Q: How can a small protein grip a site where strand backbone needs hydrogen-bond partners and aromatic rings lie among charged side chains? The target is a fibronectin-binding protein from Listeria, possibly a single domain of it.

Target sequence: MEAFIPNHLFNAIMRHAKQVLDAERSVNDIQIKKEFAFYSLSKAESLFEELTQEQAALLKPLTEIKNEQELENFKESLTSYIYPFPSISEAQLKKMFKKTKKLHPPELTDKKRKQLTYLSWLDAGSMKKFMVYEYEGKLAALKGSFLPSQKKDICHFCNQVTDVGLFTVDVTLNSKANTYKALSNYICQDAESCNAHLTNTEKLDYFVAYSQSAKK

Starting 64-residue minibinder: NERVREAVEAAMETALEAARADGLLDNLAVTPYVEIADGGVYVFVVEVTGNPTEETIEYLRRNL

The predicted pose of the binder on its target:
Amino acid sequence: MEAFIPNHLFNAIMRHAKQVLDAERSVNDIQIKKEFAFYSLSKAESLFEELTQEQAALLKPLTEIKNEQELENFKESLTSYIYPFPSISEAQLKKMFKKTKKLHPPELTDKKRKQLTYLSWLDAGSMKKFMVYEYEGKLAALKGSFLPSQKKDICHFCNQVTDVGLFTVDVTLNSKANTYKALSNYICQDAESCNAHLTNTEKLDYFVAYSQSAKK
Amino acid sequence: NERVREAVEAAMETALEAARADGLLDNLAVTPYVEIADGGVYVFVVEVTGNPTEETIEYLRRNL
Repeated sequence: MEAFIPNHLFNAIMRHAKQVLDAERSVNDIQIKKEFAFYSLSKAESLFEELTQEQAALLKPLTEIKNEQELENFKESLTSYIYPFPSISEAQLKKMFKKTKKLHPPELTDKKRKQLTYLSWLDAGSMKKFMVYEYEGKLAALKGSFLPSQKKDICHFCNQVTDVGLFTVDVTLNSKANTYKALSNYICQDAESCNAHLTNTEKLDYFVAYSQSAKK
Repeated sequence: NERVREAVEAAMETALEAARADGLLDNLAVTPYVEIADGGVYVFVVEVTGNPTEETIEYLRRNL
């Protein structure tokens, strides 16, 4: 069976699975726990437009989670069906970021690629943040300034209240038109944490789409 | 989110004040503003009237 779970939907499924475990620990009524477990499965299934019978069968054990070991077993059972983030060669990165002399991207193991919705890193020397995201079947590359906030706030992409910074990407179409534009929002300073908390890509898609349309 | 708008406006003002201090905006009329696009994306825009130097153009592209 082929991989069919995006990382952000894996995160959403595991939140529903955790809620089943939490109910097992805090709810005494057996019938209420059963109803909640089936509700949680229904919510997990609804994340997909369509599931085959084999795919639905992989999610069904979510209703049987009684302890941390069973939660971990369920997590492990899904791992081989997660879409990995695309492999990116050093040559591809250099092409995507032509104006940057040296790139220091994080090392991408096969395991790490299954934990990514987007690839991002901060160059502490320049305070530039790099982002690579597969948008509409193609890899989009964004480079922008990152200004850390003094206070924790809501990440635009994942909705965590965490250490954020203002990520600002130049999207100026034609400098001779004397109009200069940049996209901006608060995003997580820690991209690994952001990727682990994403359950929806809508905000990321809008941000990236605007950056790509401006490059026409 | 008013905190994000304020942060964007503050960052834009800081960059423009630094440019003014260095004389990069001399003889230019500069109109900064912030829009919110679809999906809650903040777009800050700087419109320039006059003939910016190459140094000014580079500064605006790098420090927006």

A: The binder's second strand pairs with the target's backbone from Asn178 to Asn185, while its helices add side-chain contacts. All structures and binding effects here are inferred by computation, not observed.

Q: The first trial changes the binder's Ala11 to Met, Phe44 to Tyr and Gly50 to Tyr. Ala11 grazes target Leu166, Phe44 meets Thr168 and Ala182, and Gly50 has no regular partner. What happens?

A: The predicted loss is large. Met11 reaches target Leu166 and Thr168, Tyr44 loses Thr168, and Tyr50 skims Asn178. Other contacts with target His156 and Tyr180 vanish, but no single substitution can be blamed.

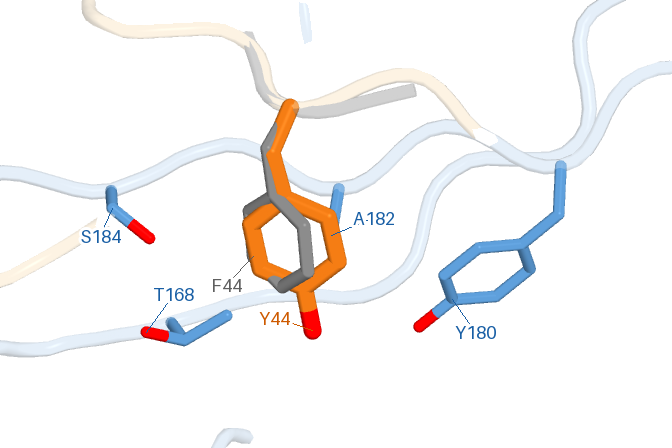
Phe44 to Tyr near target Thr168, Tyr180, Ala182 and Ser184, with the old side chain gray, the new one orange and target residues blue. Each close-up shows one of several predicted models, with close polar atoms joined by dashes; the discussion ignores those that don't recur across predictions.

Q: What about Ala11 to His alone, beside target Leu166?

A: It is predicted to be neutral. His11 makes fuller contact with that leucine, so there seems to be room here but little reward for filling it.

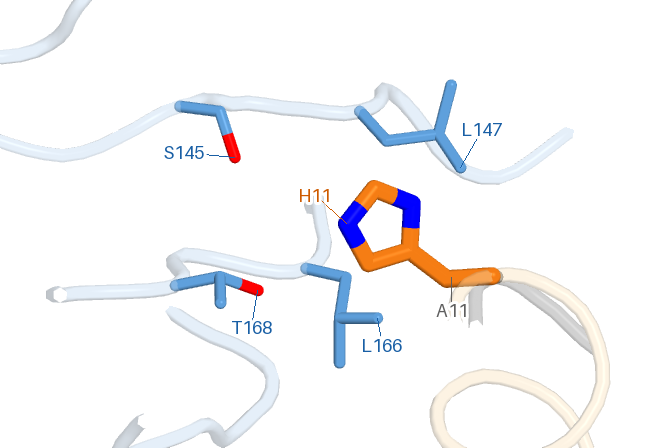
Ala11 to His, with target Ser145, Leu147, Leu166 and Thr168.

Q: Ile57, in the second helix, brushes target Ser175 and Tyr180. How does Ile57 to Met fare?

A: Predicted binding is weaker. Met57 reaches target Asn178 and Thr179, while binder contacts around Tyr180 rearrange and Arg61 loses its hydrogen bond to the target's Thr172 backbone. The longer, flexible chain may unsettle this helix.

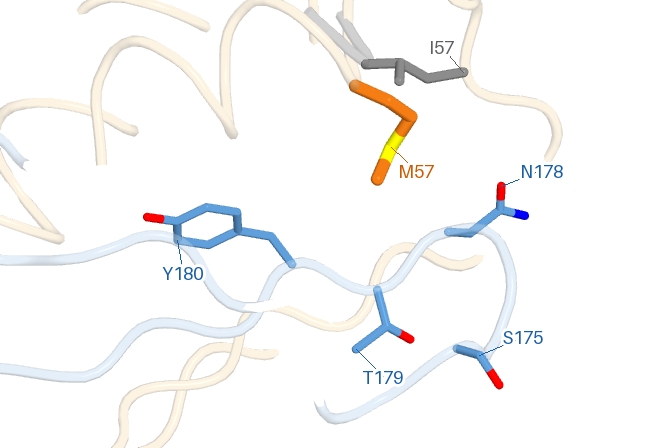
Ile57 to Met, with target Ser175, Asn178, Thr179 and Tyr180.

Q: Take Gly40 to Ser, Tyr42 to Trp and Leu64 to Val together. Gly40 and Tyr42 make backbone hydrogen bonds with target Asn185 and Ser184, Tyr42 also leans on Asn185, and Leu64 touches Tyr180.

A: This is a much poorer predicted binder. Those backbone bonds survive and Val64 still meets target Tyr180, but Trp42 leaves Asn185 and binder Gly39 loses its bond to target His156. The bulkier ring may fit badly, though it is not tested alone.

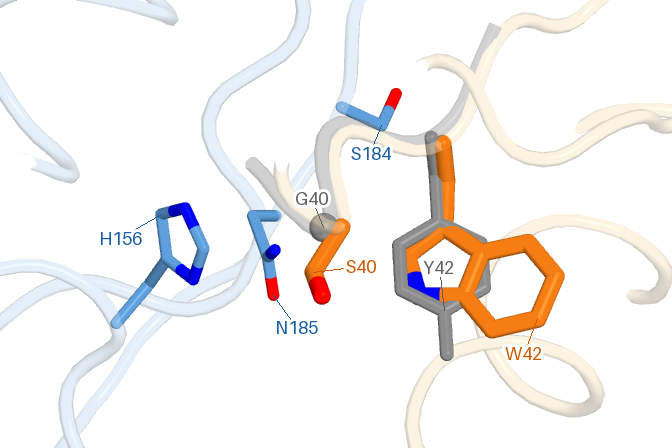
Tyr42 to Trp and Gly40 to Ser, with target His156, Ser184 and Asn185.

Q: Leu60 rests against target Tyr180. What does Leu60 to Phe do?

A: Predicted binding is about the same. Phe60 meets the same tyrosine, which suggests that either hydrophobic side chain serves.

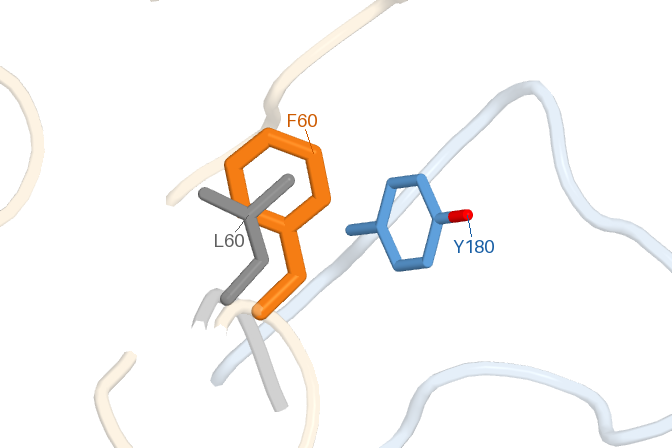
Leu60 to Phe, with target Tyr180.

Q: And Val48 to Tyr? The valine pairs with the backbone of target Asn178 and touches Tyr180.

A: It is predicted to be deleterious. Tyr48 keeps the pairing, meets target Asn178 and Thr179, and hydrogen-bonds to the Ala177 backbone, but abandons Tyr180. Binder Arg61 loses its bond to target Thr172 and nears the like-charged Lys99. A compact side chain probably fits better.

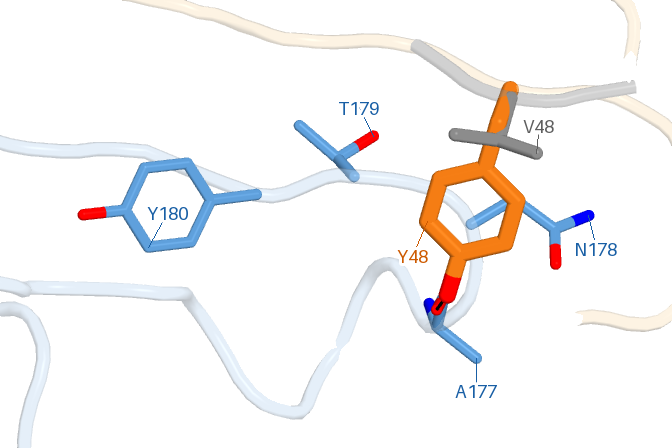
Val48 to Tyr, with target Ala177, Asn178, Thr179 and Tyr180.

Q: Gly40 bonds to target Asn185 through its backbone. How about Gly40 to Asp?

A: No appreciable change is predicted. Asp40 keeps that bond and adds a salt bridge to target Lys203, perhaps repaying only the cost of stripping water from the charges.

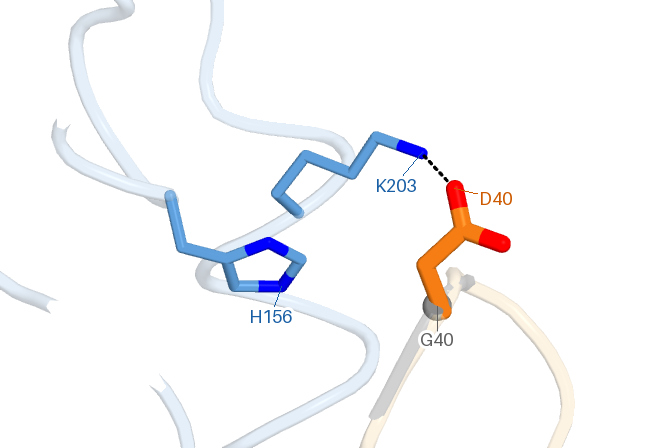
Gly40 to Asp, with target His156 and Lys203.

Q: Suppose Ala7 to Gln, Glu47 to Asp and Leu60 to Trp come together. Ala7 touches target Tyr186, Glu47 grazes Asn178 and Thr179, and Leu60 meets Tyr180.

A: Predicted binding is far weaker. Gln7 and Trp60 keep their partners and Asp47 hydrogen-bonds to target Thr179, but binder Arg61 comes away from target Thr172 and Tyr180. Either enlarged residue could be displacing a helix.

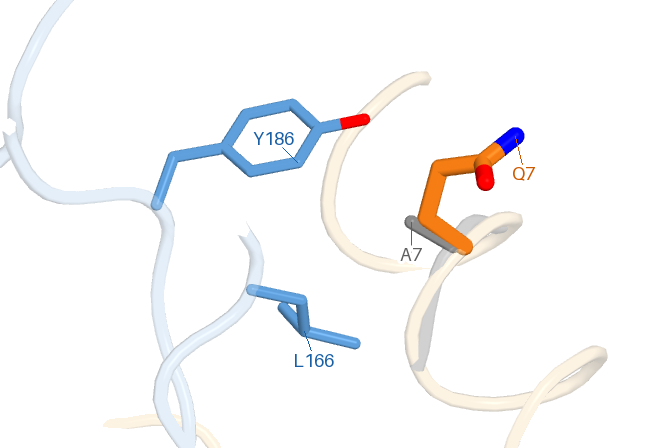
Ala7 to Gln, with target Leu166 and Tyr186.

Q: What of Val43 to Phe, Phe44 to Tyr and Leu60 to His? Val43 touches target Lys181 and Tyr210, Phe44 meets Thr168 and Ala182, and Leu60 meets Tyr180.

A: They bring a large predicted loss, and the binder sits differently. Phe43 meets target Tyr206 and Tyr210, Tyr44 pairs with Ser184 instead of Ala182, and His60 has no lasting partner. The strand appears to slip out of register, with no one substitution shown to be responsible.

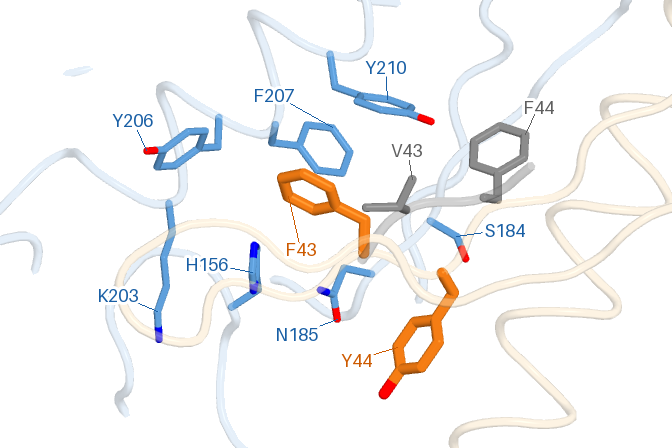
Val43 to Phe and Phe44 to Tyr, with the old binder laid onto the new pose near target His156, Ser184, Asn185, Tyr206 and Tyr210.

Q: Arg3 forms a salt bridge with target Asp153. What follows from Arg3 to Ala?

A: The predicted effect is neutral. Ala3 only skims target Asp153 and Tyr186, so the bridge apparently contributes little.

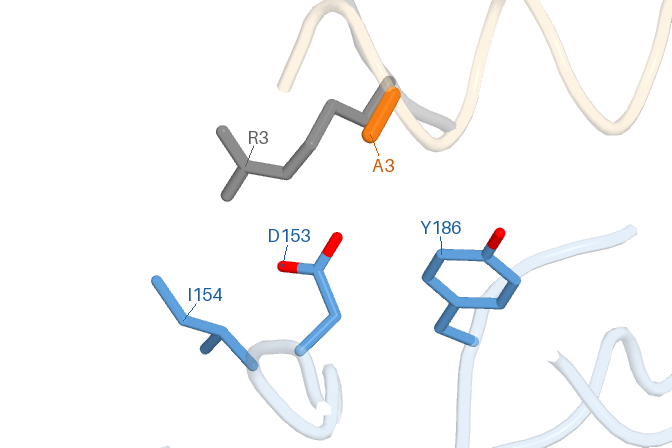
Arg3 to Ala, with target Asp153, Ile154 and Tyr186.

Q: Gly50 sits in a loop without a regular target contact. What about Gly50 to Val?

A: It is predicted to be strongly deleterious, and no reliable binding arrangement emerges. Contacts do not explain this. The loop may need a backbone shape that glycine adopts easily, which would also fit the earlier loss involving Tyr50.

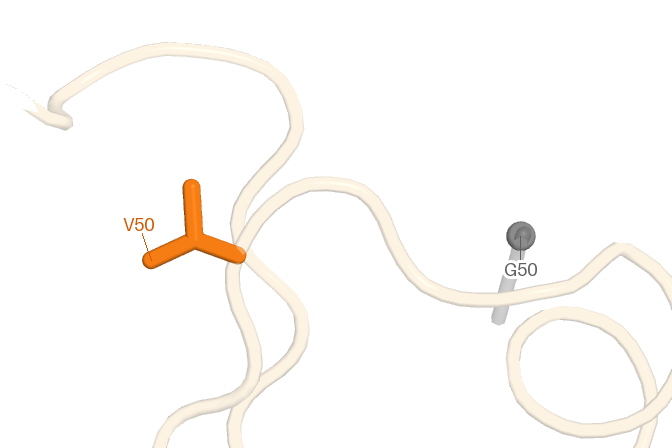
Gly50 to Val, with the variant laid onto the earlier design's pose and no target residue close enough to draw.

Q: Ala7 lies against target Tyr186. How does Ala7 to Arg compare?

A: It is a far poorer predicted binder. Arg7 keeps that contact and forms a salt bridge with target Asp153, yet binder Val4 loses target Asn185 and binder Arg61 loses target Thr172. A long side chain here may shift the whole binder, consistent with the trial containing Gln7.

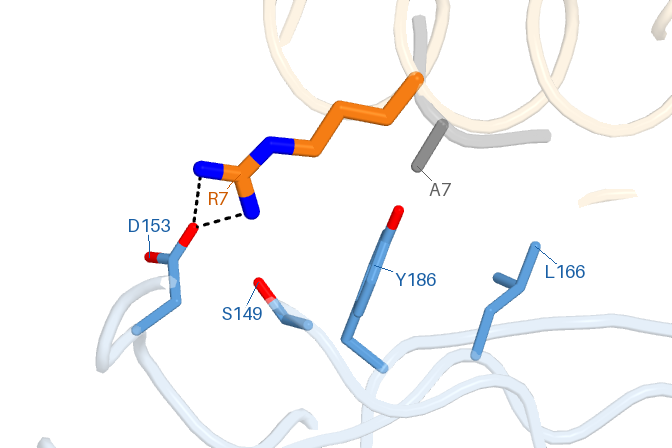
Ala7 to Arg, with target Ser149, Asp153, Leu166 and Tyr186.

Q: Val41 nestles against target Leu183, Tyr206 and Phe207. What does Val41 to Asn do?

A: It gives a large predicted gain and becomes the parent sequence. Asn41 retains target Leu183 and Phe207 while hydrogen-bonding to His156 and Asn185. An amide can both donate and accept hydrogen bonds, so it probably satisfies polar groups that valine cannot. Elsewhere, binder Arg61 gains a bond to target Asn174.

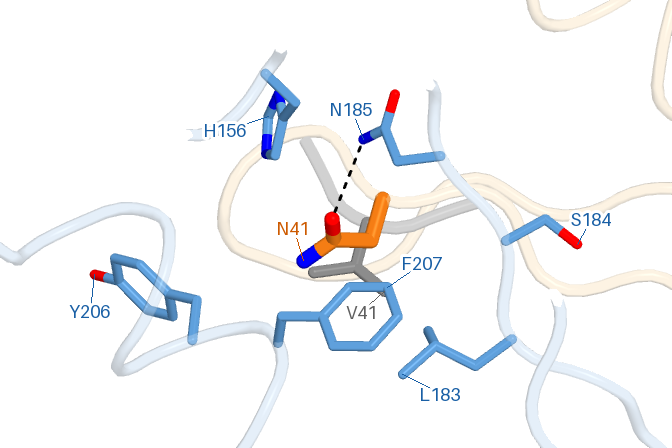
Val41 to Asn, with target His156, Leu183, Asn185, Tyr206 and Phe207.

Q: On that parent, consider Val4 to Ala, Pro52 to Asn and Arg61 to Glu. Val4 touches target Asn185 and Tyr186, and Pro52 grazes Asn178 and Tyr180. Arg61 bridges to Asp170, bonds to Thr172 and Asn174, and leans on Tyr180.

A: The result is a predicted loss. Ala4 keeps only target Tyr186, Asn52 has no steady partner, and Glu61 gives up arginine's polar bonds while placing negative charge beside target Asp170. Repulsion is a plausible cause, though not isolated.

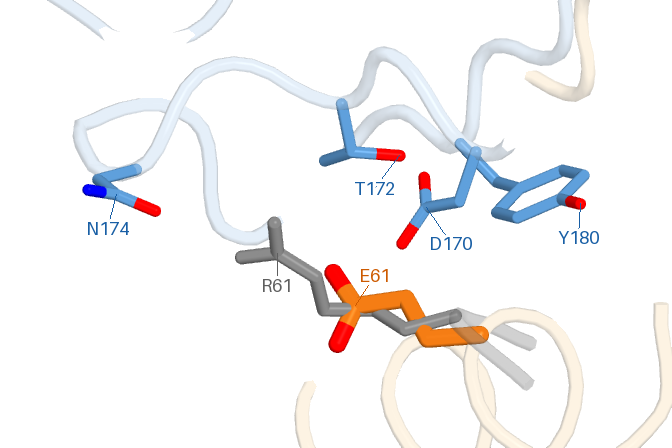
Arg61 to Glu, with target Asp170, Thr172, Asn174 and Tyr180.

Q: How about Ala37 to Asp, Phe44 to Ile and Arg62 to Glu? In this parent, Ala37 touches target Tyr210, Phe44 just pairs with the Ala182 backbone, and Arg62 brushes Lys128.

A: This is a better predicted binder, and all three substitutions enter the parent sequence. Asp37 meets target Tyr206 and Tyr210, and Ile44 adds side-chain contact with Ala182. Glu62 forms a salt bridge with target Lys99 and a backbone bond to Lys128. Isoleucine suits strands and glutamate suits nearby lysines, but the credit cannot be divided.

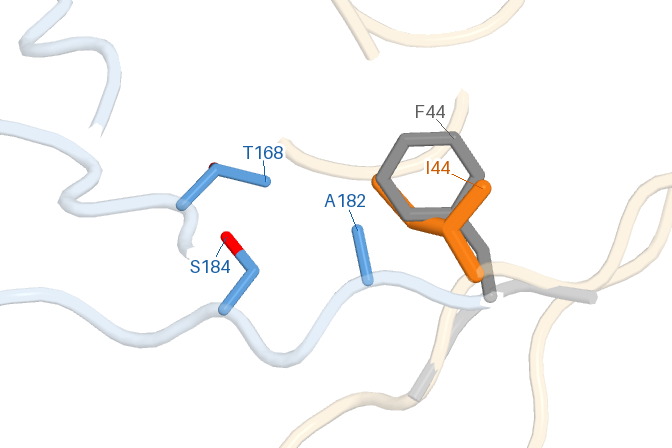
Phe44 to Ile, with target Thr168, Ala182 and Ser184.

Q: Now take Leu24 to Phe, Asn41 to Leu and Val43 to Ile. Leu24 has no regular partner, Asn41 bonds to target His156 and Asn185, and Val43 touches Lys181 and Tyr210.

A: Predicted binding is much weaker, and the binder shifts. Phe24 reaches target Lys176, Ile43 keeps only Tyr210, and the first helix rearranges its contacts. Leu41 meets target Leu183, Tyr206 and Phe207, as valine does. Losing the amide's hydrogen bonds probably matters, although the other substitutions may contribute.

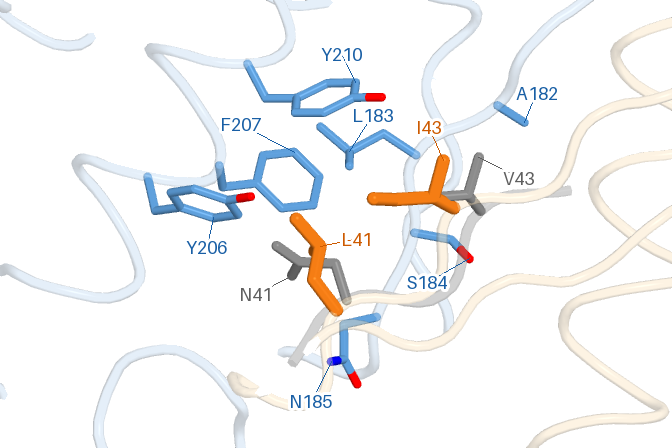
Asn41 to Leu and Val43 to Ile, with target Leu183, Asn185, Tyr206, Phe207 and Tyr210.

Q: Glu62 engages target Lys99 and Lys128. What happens with Glu62 to Ser?

A: It is predicted to be neutral, so the parent keeps glutamate. Ser62 retains the backbone bond to target Lys128 without the salt bridge, which therefore seems dispensable.

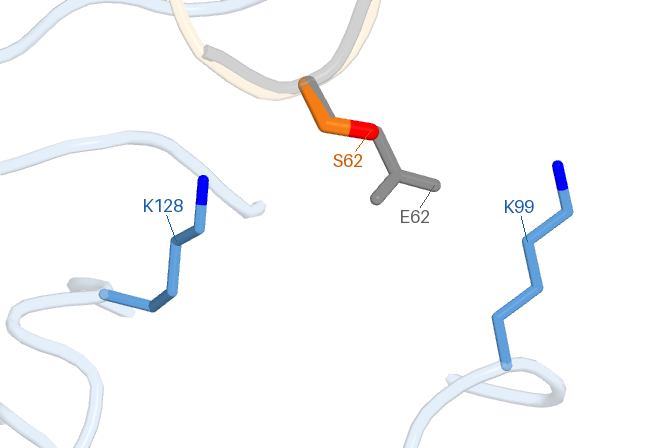
Glu62 to Ser, with target Lys99 and Lys128.

Q: Asp37 lies against target Tyr206 and Tyr210. And Asp37 to Gln?

A: Predicted binding holds level, and aspartate stays. Gln37 touches only target Tyr210, suggesting that neither the charge nor the Tyr206 contact is essential.

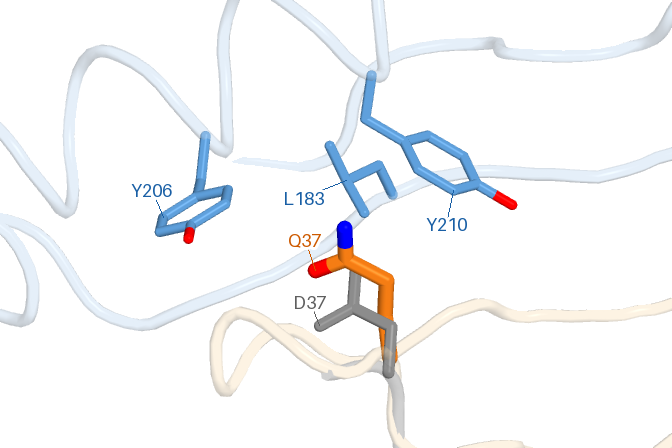
Asp37 to Gln, with target Leu183, Tyr206 and Tyr210.

Q: Which design is best overall?

A: The one carrying Ala37 to Asp, Val41 to Asn, Phe44 to Ile and Arg62 to Glu. It is a far better predicted binder than the start, with a confidently modelled interface.

Final sequence: NERVREAVEAAMETALEAARADGLLDNLAVTPYVEIDDGGNYVIVVEVTGNPTEETIEYLRENL

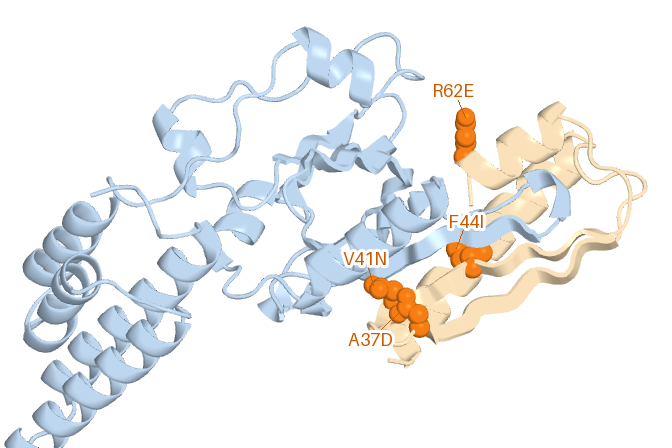
The whole final complex, with the target pale blue, the binder pale orange and side chains that differ from the start as orange spheres.

Q: What does this target want from a binder?

A: The predictions favor a strand paired in register through binder positions 42, 44, 46 and 48. The clearest preference is Asn41, whose amide bonds to target His156 and Asn185 beside a hydrophobic patch. Target Tyr180 is best served by compact Val48 and Ile57, with Leu or Phe at binder position 60. The favored design also keeps small Ala7 against target Tyr186, Gly50 in the loop, and Arg61 facing target Asp170 and Thr172. Ile44 belongs to a beneficial set, though its own share is unknown.

Binder positions 3, 11, 37, 40 and 62 tolerate some variation, and salt bridges at 3, 40 and 62 bring little predicted benefit. The predictions argue against long side chains at 7, a large ring at 48, methionine at 57 and replacing Gly50. Less certainly, they disfavor tyrosine at 44 and negative charge at 61.